How does an antibody grip a surface where oily side chains sit among charges and hydroxyls? The target here, a transcriptional regulator from Actinomycetes, poses that problem on a patch of helices and an adjoining loop. Covering a nonpolar group is usually favorable, but its polar neighbors may lose their water and need new partners.

Target sequence: MASARQISGPCQAWPEDGAFIREVLDRIGDKWTVLVVSTLSAGVLRYSDLQASIPGISQRMLTQTLKHLERDGLISRTAYAEVPPRVEYELTDLGRSLLEAVSAMADWAATHHREIAGNRAVSERTGVGRGRASAGAARE

Starting antibody Fv: VH: EVQLLESGGGLVQPGGSLRLSCAASGFDFSYSPMHWVRQAPGKGLEWVSSILNAGSRTYYNYKVKGRFTISRDNSKNTLYLQMNSLRAEDTAVYYCARNLFIYLNIWGQGTMVTVSS VL: DIQMTQSPSSVSASVGDRVTITCRASQGIYSLLAWYQQKPGKAPKLLIYAASRLQSGVPSRFSGSGSGTDFTLTISSLQPEDFATYYCQQIFRRPSTFGQGTRLEIK

Computed backbone of the complex, before any changes:
């Protein structure tokens, strides 16, 4: 049994706040949220800077992520009256404090990615977790 | 492994120009913001310039703004620093560095720039 | 700009000593602080990130603590290879800034 199972989760440790804590965790556990926040650590950026700096993010996902971050007070949005109009995004102090958590998760991922990749390769050779006939896939 | 290798340093007269290069290997360069940090002889570390992974945004220390230009070529995994109108106070070892997210975890060995007459 | 002030500027110590170096930020930076070690003629090496987390490959005799404005790097039992200059860096706000350095010398 993994030792983590003897520890109550944050929702159980704070029953009054559990639903809110789960909602916050859903937001900050999203990879696009992590990437947008990390990119904004460099400073004030425009929408096009963010999109260019985050490979694979769609306009829909970036717009949605920025909306959620602004609503949660993690970023601020400033519109300047210029020709053409300029809109800039910046982390708030609360948003900057999230970089502590993001850094810890990023370090864990960077430290363990080869082991994870190795485990995935073993799983794919044995056919674990797939619906295909294991005789064809797992015996490769 | 992950490596950064600077080149292009040397001796130059005040008002002159140099271009520094930093060759990167062992990681996906196009996903990493990159930085130049310098250290004058016997002195501490000073941030010089940063560039986002796509090259869309650049940032400069006020002491070098207008004289230095950071750039990158992601197809060649190379970071550059064009230094113009060099001054004696620009004399330093110049390091390139990358961050994993926000901390500078990998540094090159540095290249020495000496500005004197 | 956030100023980072280290103390002491230098310290002389013997192998086996416990050494403490401090770093103070001119405003709160949460725990967004790194510590670097630099030996003469070499590039800086990341030791501690997020104020207290050890970088991979760094000996456990190094530890970091603090949050807000006051931060500490501790070497619990000094080894000959630990004689170097140590820098703190805040990464909370741009421009990211370094402390002026603390030189740790052999007594």
């Amino acid at each position: 049994m993994a030792s983590a199972r003897q520890i109550s989760g944050p929702c159980q440790a704070w029953p009054e706040d559990g639903a809110f804590i789960r909602e916050v965790l859903d937001r900050i556990g999203d990879k696009w949220t992590v990437l947008v926040v990390s990119t904004l650590s460099a400073g004030v950026l425009r929408y096009s800077d963010l999109q260019a700096s985050i490979p694979g993010i769609s306009q829909r996902m970036l717009t949605q992520t920025l909306k959620h971050l602004e609503r949660d007070g993690l970023i601020s949005r400033t519109a300047y009256a210029e020709v053409p109009p300029r809109v800039e995004y910046e982390l708030t102090d609360l948003g900057r404090s999230l970089l502590e958590a993001v850094s810890a998760m990023a370090d864990w991922a960077a430290t363990h990615h080869r082991e994870i990749a190795g485990n995935r390769a073993v799983s794919e050779r044995t056919g674990v977790g797939r619906g295909r006939a294991s005789a064809g896939a797992a015996r490769e | 492994e992950v490596q950064l290798l600077e080149s292009g340093g040397g001796l130059v007269q005040p008002g002159g120009s140099l271009r520094l290069s930093c060759a990167a290997s062992g990681f996906d360069f196009s996903y990493s913001p990159m930085h130049w940090v310098r250290q004058a002889p016997g002195k501490g570390l000073e941030w010089v310039s940063s560039i986002l992974n796509a090259g869309s945004r650049t940032y400069y220390n006020y002491k070098v703004k207008g004289r230095f230009t950071i750039s990158r070529d992601n197809s060649k995994n190379t970071l550059y620093l064009q230094m113009n109108s060099l001054r004696a106070e620009d004399t330093a070892v110049y390091y390139c560095a990358r961050n994993l997210f926000i901390y500078l975890n990998i540094w090159g060995q540095g290249t020495m720039v000496t500005v004197s007459s | 700009d956030i100023q980072m002030t280290q103390s002491p500027s230098s310290v002389s110590a013997s192998v086996g000593d416990r050494v403490t170096i401090t770093c103070r930020a001119s405003q709160g930076i949460y725990s967004l602080l790194a510590w670097y070690q630099q030996k003469p003629g070499k590039a800086p090496k990341l030791l501690i990130y997020a104020a207290s987390r050890l970088q991979s490959g760094v000996p456990s005799r190094f530890s970091g603590s603090g949050s807000g404005t006051d931060f500490t790097l501790t070497i619990s039992s000094l080894q000959p290879e630990d004689f170097a200059t140590y820098y703190c860096q805040q990464i909370f706000r741009r421009p990211s800034t370094f402390g002026q350095g603390t030189r740790l010398e052999i007594k």

All structures and binding effects here are computed, not measured. Numbering runs sequentially along each chain, and antibody residues are marked VH or VL. Each mutant is made from, and compared with, the best design so far, called the template.

## Mutant 1: CDR-H1 and H2

Is VH Y31W/N53Y/A54P a better binder, a worse binder, or equivalent?

Prediction: Equivalent. The edits enlarge two side chains and add a backbone-stiffening proline. Neither this mutant nor the starting design can be placed reliably on the target, so contacts offer no explanation. The starting design remains the template.

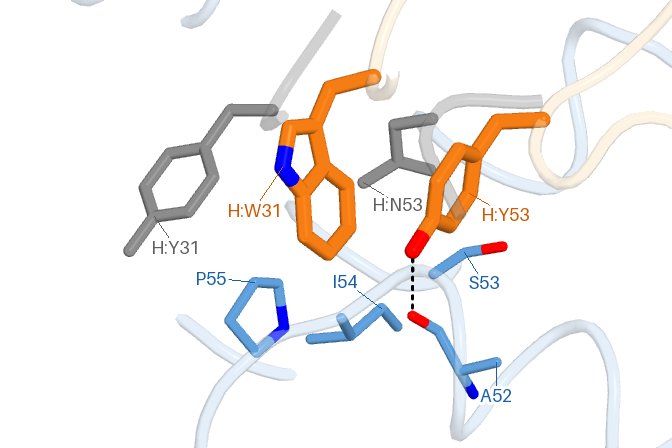
VH N53Y and Y31W near target Ala52, Ser53, Ile54 and Pro55, with old side chains gray, new ones orange and target residues blue. Dashes in these pictures mark polar contacts in a single prediction; the description keeps to bonds found in a majority of the models.

## Mutant 2: CDR-H3 and L3

Say we introduce VH I102V and VL R94S. Gain, loss, or no real change in binding?

Prediction: Gain. The antibody now settles into a credible position, with VH Val102 against target Leu99, a natural nonpolar pairing. VL Ser94 has no lasting contact. Trimming either side chain may ease the fit, and both edits enter the template.

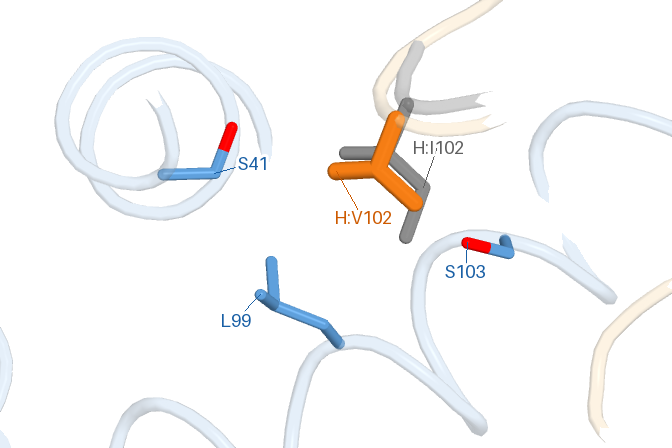
VH I102V with target Ser41, Leu99 and Ser103.

## Mutant 3: CDR-L1 and L3

If we keep only mutants that improve binding, does VL L32Y/F92Y qualify?

Prediction: It doesn't; binding falls sharply. In the template, VL Leu32 rests against target Arg96, Leu99 and Glu100. VL Phe92 lies on target Asp93 and Arg96, and its backbone hydrogen-bonds to that arginine. With two tyrosines, no dependable placement remains. This patch may lack room for the extra bulk or hydroxyls, though either edit could be responsible. Both are dropped.

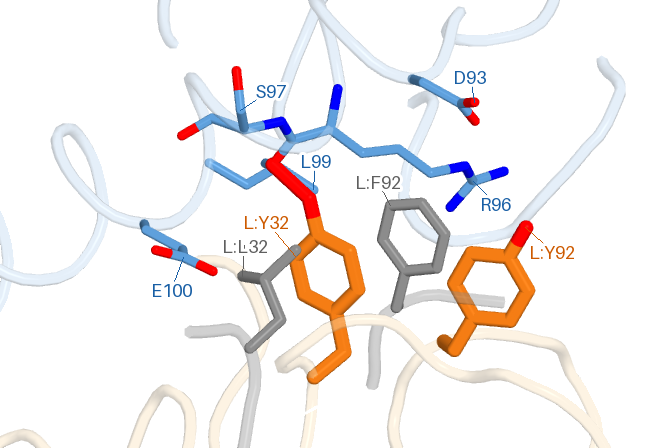
VL L32Y/F92Y with target Asp93, Arg96, Leu99 and Glu100.

## Mutant 4: CDR-H2 and L2

Should VH Y59N with VL S56A count as a gain-of-binding mutant?

Prediction: No, binding is neutral. VH Tyr59 leans on target Ala42, whereas the asparagine hydrogen-bonds to that residue's backbone. VL position 56 gives up a faint contact with target Thr111. Elsewhere, VH Leu52 reaches target Ala42 and VH Arg57 leaves target Asp49. These small trades seem to cancel, and the template stands.

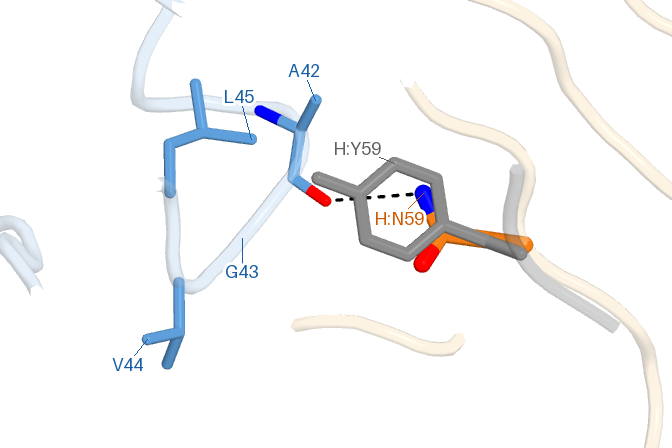
VH Y59N with target Ala42, Gly43, Val44 and Leu45.

## Mutant 5: CDR-H2 and H3

Evaluate VH R57K/V102M: better, worse, or equivalent?

Prediction: Equivalent. VH Lys57 keeps the arginine's packing against target Leu45 and Asp49 but loses its hydrogen bond to the target Val44 backbone. VH Met102 still covers target Leu99 and also reaches Ser41. Preserving the packing may be enough at both positions. Neither edit is kept.

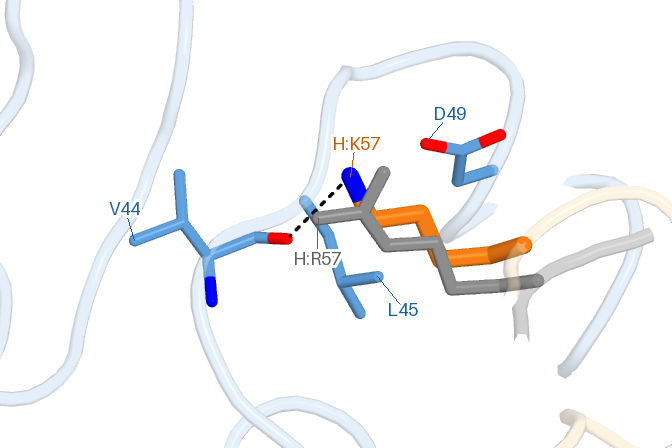
VH R57K with target Val44, Leu45 and Asp49.

## Mutant 6: CDR-H2 and H3

Suppose we build in VH S56T/R57K/F101L. Gain, loss, or no real change?

Prediction: Gain. VH Phe101 touches target Val34, Ser38, Val102 and Ala106, while leucine confines itself to target Val102, Ser103 and Ala106. Neighboring VH Leu100 now meets that alanine too. VH position 56 stays marginal, and VH Lys57 again gives up the backbone bond. A smaller hydrophobic side chain may seat CDR-H3 better, but that edit is not tested alone. All three carry forward.

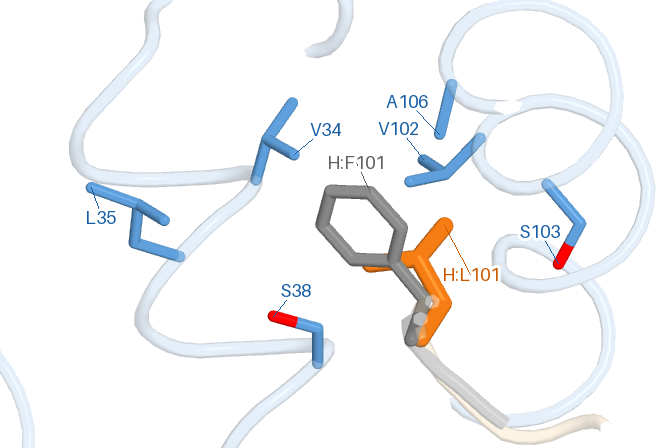
VH F101L with target Val34, Ser38, Val102, Ser103 and Ala106.

## Mutant 7: CDR-H1, L1 and L3

With room only for stronger binders, does VH P33N plus VL S31K/R93K/S94Q qualify?

Prediction: It qualifies; binding goes up. VL Lys93 keeps the salt bridge to target Asp93 without the arginine's close approach to target Arg96, plausibly easing repulsion. VL Gln94 rests on target Ala42, which serine only grazes. VL Lys31 stays against target Glu100 but loses a backbone hydrogen bond. VH position 33 has no persistent contact either way, yet VH Asn53 gains a hydrogen bond to target Ser53. The four edits join the template as a group.

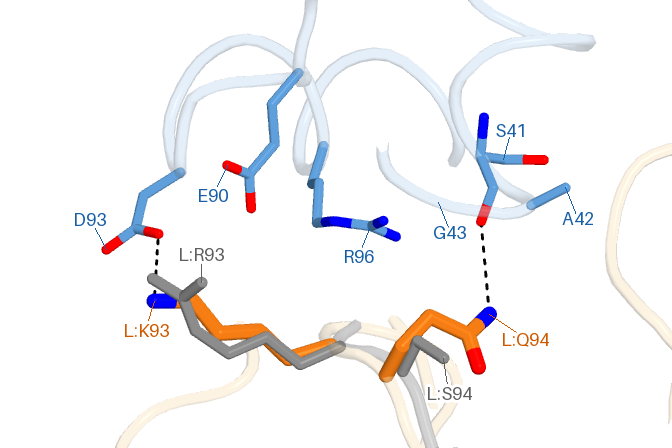
VL R93K/S94Q with target Ala42, Asp93 and Arg96.

## Mutant 8: CDR-H1 and H2

Is VH S32F/T58S a gain-of-binding mutant?

Prediction: Yes, it gains binding. Neither position holds onto the target before or after. However, VH Thr56 now hydrogen-bonds to target Asp49, and the VL Ile91 backbone to target Arg96. The effect is presumably indirect, perhaps through loop shape. Both edits are kept.

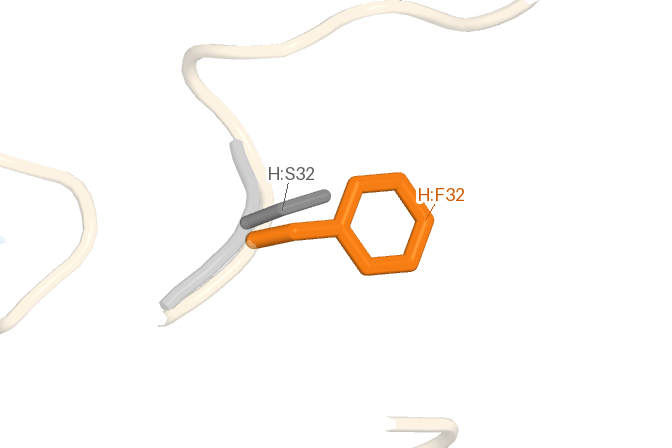
VH S32F, with no target residue near enough to be drawn.

## Mutant 9: CDR-H3 and L1

Does VH L101Q with VL L32K make a better, worse, or equivalent binder?

Prediction: A far worse binder. VH Gln101 abandons the leucine's nonpolar partners, target Val102 and Ala106, and lies against Ser103 and Asp107. VL Lys32 keeps target Leu99 and Glu100 but loses Arg96. That arginine also loses its bond to VL Ile91 and sits near the like charge of VL Lys93, while VH Tyr103 leaves target Ser103. Polar groups probably pay heavily to shed water where these leucines sit. The template is unchanged.

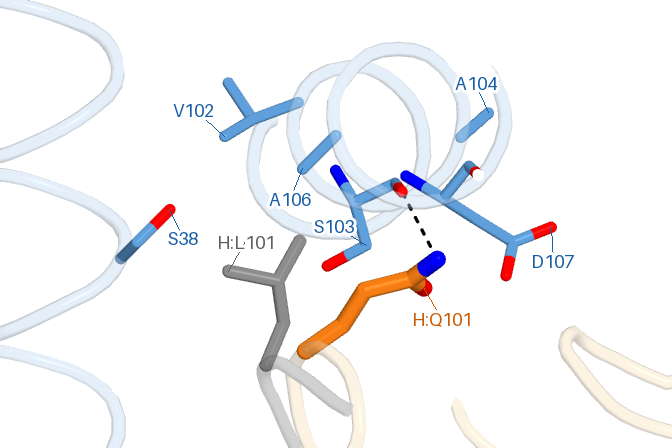
VH L101Q with target Val102, Ser103, Ala106 and Asp107.

## Mutant 10: CDR-H2

Say we install VH L52R/K57L. Gain, loss, or no real change?

Prediction: Loss. Both original side chains lie against target Leu45. VH Arg52 keeps that contact, adds target Ala42 and hydrogen-bonds to the backbone of target Thr39 and Gly43, while VH Leu57 only brushes the surface. Meanwhile, VH Asn53 loses its whole hold on target Ser53, which may outweigh the new bonds. Neither edit is kept.

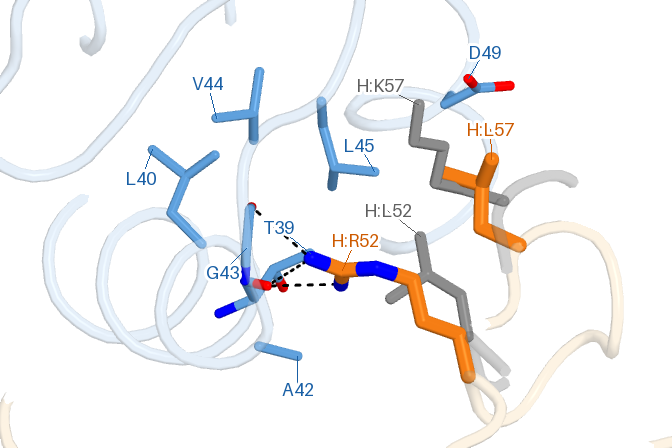
VH L52R/K57L with target Thr39, Ala42, Gly43, Leu45 and Asp49.

## Mutant 11: CDR-H2 and L2

If only improved binding earns a place, does VH N53Q with VL R53I qualify?

Prediction: It doesn't; binding goes down. VH Asn53 hydrogen-bonds to both the backbone and side chain of target Ser53. Glutamine, one carbon longer, keeps only the backbone bond, suggesting that reach matters. VL Ile53 scarcely meets target Ala104, where the arginine packs, and VH Thr56 loses its bond to target Asp49. The template stands.

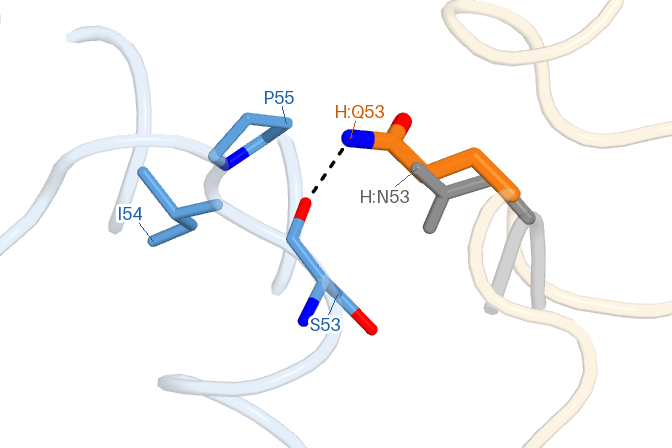
VH N53Q with target Ser53, Ile54 and Pro55.

## Mutant 12: CDR-H2, H3 and the VL framework

Should VH N53S/Y103V with VL Y49L be considered a gain-of-binding mutant?

Prediction: No, it loses binding. VH position 53 lets go of target Ser53, and VH position 103 of target Ser103. VL Leu49, lacking tyrosine's ring and hydroxyl, forfeits packing and a hydrogen bond with target Asp107. The hydrogen bonds from VH Thr56 and VL Ile91 also vanish, and a new one from VL Arg53 to target Ser103 apparently cannot compensate. All three edits are dropped.

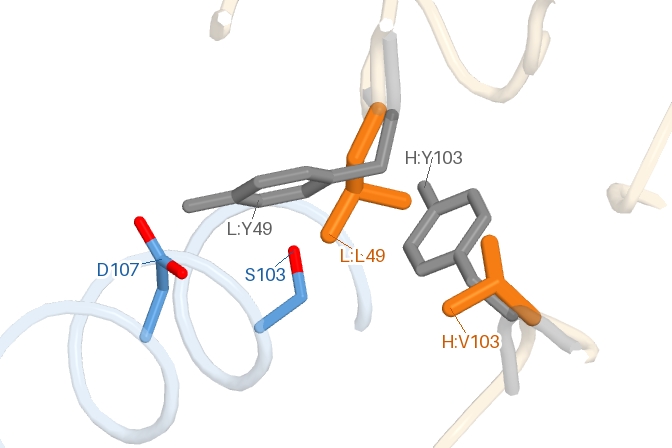
VL Y49L and VH Y103V with target Ser103 and Asp107.

## Mutant 13: CDR-H2 and H3

Evaluate VH L52V/N105D: better binder, worse binder, or equivalent?

Prediction: Better binder. VH Leu52 presses on target Leu45, whereas valine only skims target Ala42, Leu45 and Ser53. VH position 105 has no stable contact in either form, and VH Tyr103 comes off target Ser103. The contacts do not explain this gain. Both edits enter the template.

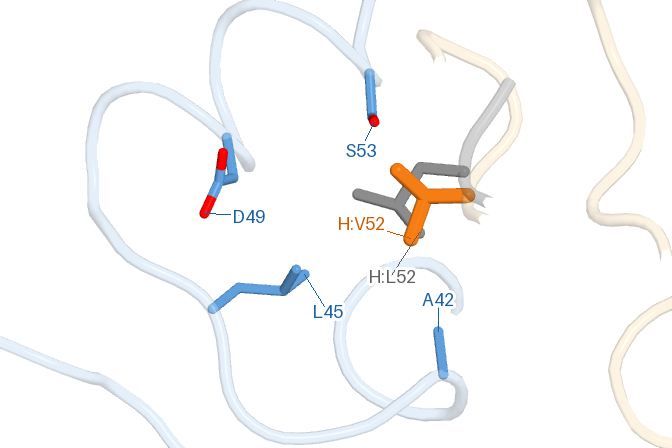
VH L52V with target Ala42, Leu45, Asp49 and Ser53.

## Mutant 14: CDR-H2 and H3

Suppose we make VH K57R/V102I. Gain, loss, or no real change?

Prediction: No real change. VH Arg57 keeps the lysine's contact with target Leu45, adding a hydrogen bond to the target Val44 backbone and a salt bridge to target Glu88. VH Ile102 covers target Leu99 as valine does. The added polar bonds may only repay the cost of displacing water. The template is retained.

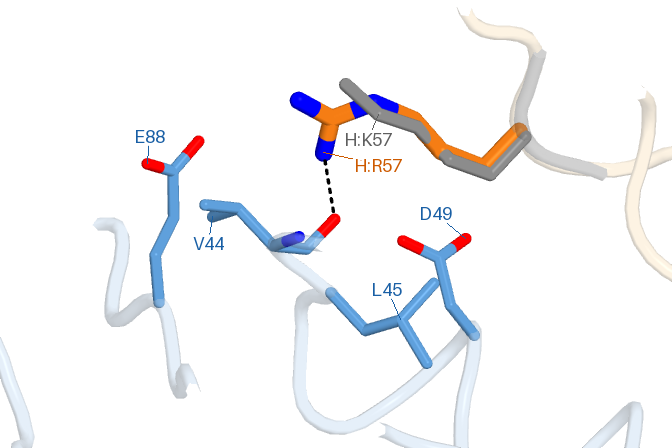
VH K57R with target Val44, Leu45, Asp49 and Glu88.

## What this target wants

Mutant 13 is the best design overall. It is predicted to bind far better than the start, with moderate confidence in its modelled interface.

Its sequence: VH: EVQLLESGGGLVQPGGSLRLSCAASGFDFSYFNMHWVRQAPGKGLEWVSSIVNAGTKSYYNYKVKGRFTISRDNSKNTLYLQMNSLRAEDTAVYYCARNLLVYLDIWGQGTMVTVSS VL: DIQMTQSPSSVSASVGDRVTITCRASQGIYKLLAWYQQKPGKAPKLLIYAASRLQSGVPSRFSGSGSGTDFTLTISSLQPEDFATYYCQQIFKQPSTFGQGTRLEIK

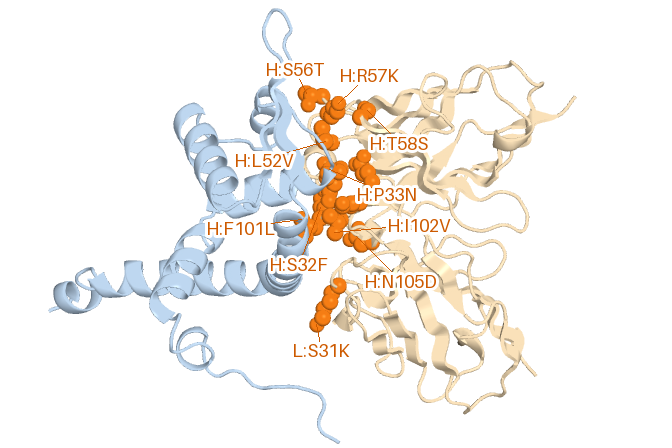
The final complex, with the target pale blue, the antibody pale orange and side chains that differ from the start as orange spheres.

Along the target helix from Asp93 to Asp107, the predictions favor medium-sized hydrophobic side chains: leucine at VL 32 and VH 101, and valine, isoleucine or methionine at VH 102 against target Leu99. Polar contacts flank them. VL Lys93 pairs with target Asp93, the backbones of VL Ile91 and Phe92 hold target Arg96, and VL Tyr49 bonds to target Asp107.

Across target Ala42 to Ser53, they favor the short amide of VH Asn53 for target Ser53 and the hydroxyl of VH Thr56 for target Asp49. Lysine or arginine at VH 57 covers target Leu45, with a small valine nearby at VH 52, while VH Tyr59 and VL Gln94 bond to the target loop's backbone.

The predictions disfavor polar replacements for the two leucines, paired tyrosines at VL 32 and 92, and changes that loosen VH Asn53, even when new hydrogen bonds appear elsewhere. Because every mutant combines edits, each preference at a single position remains an inference.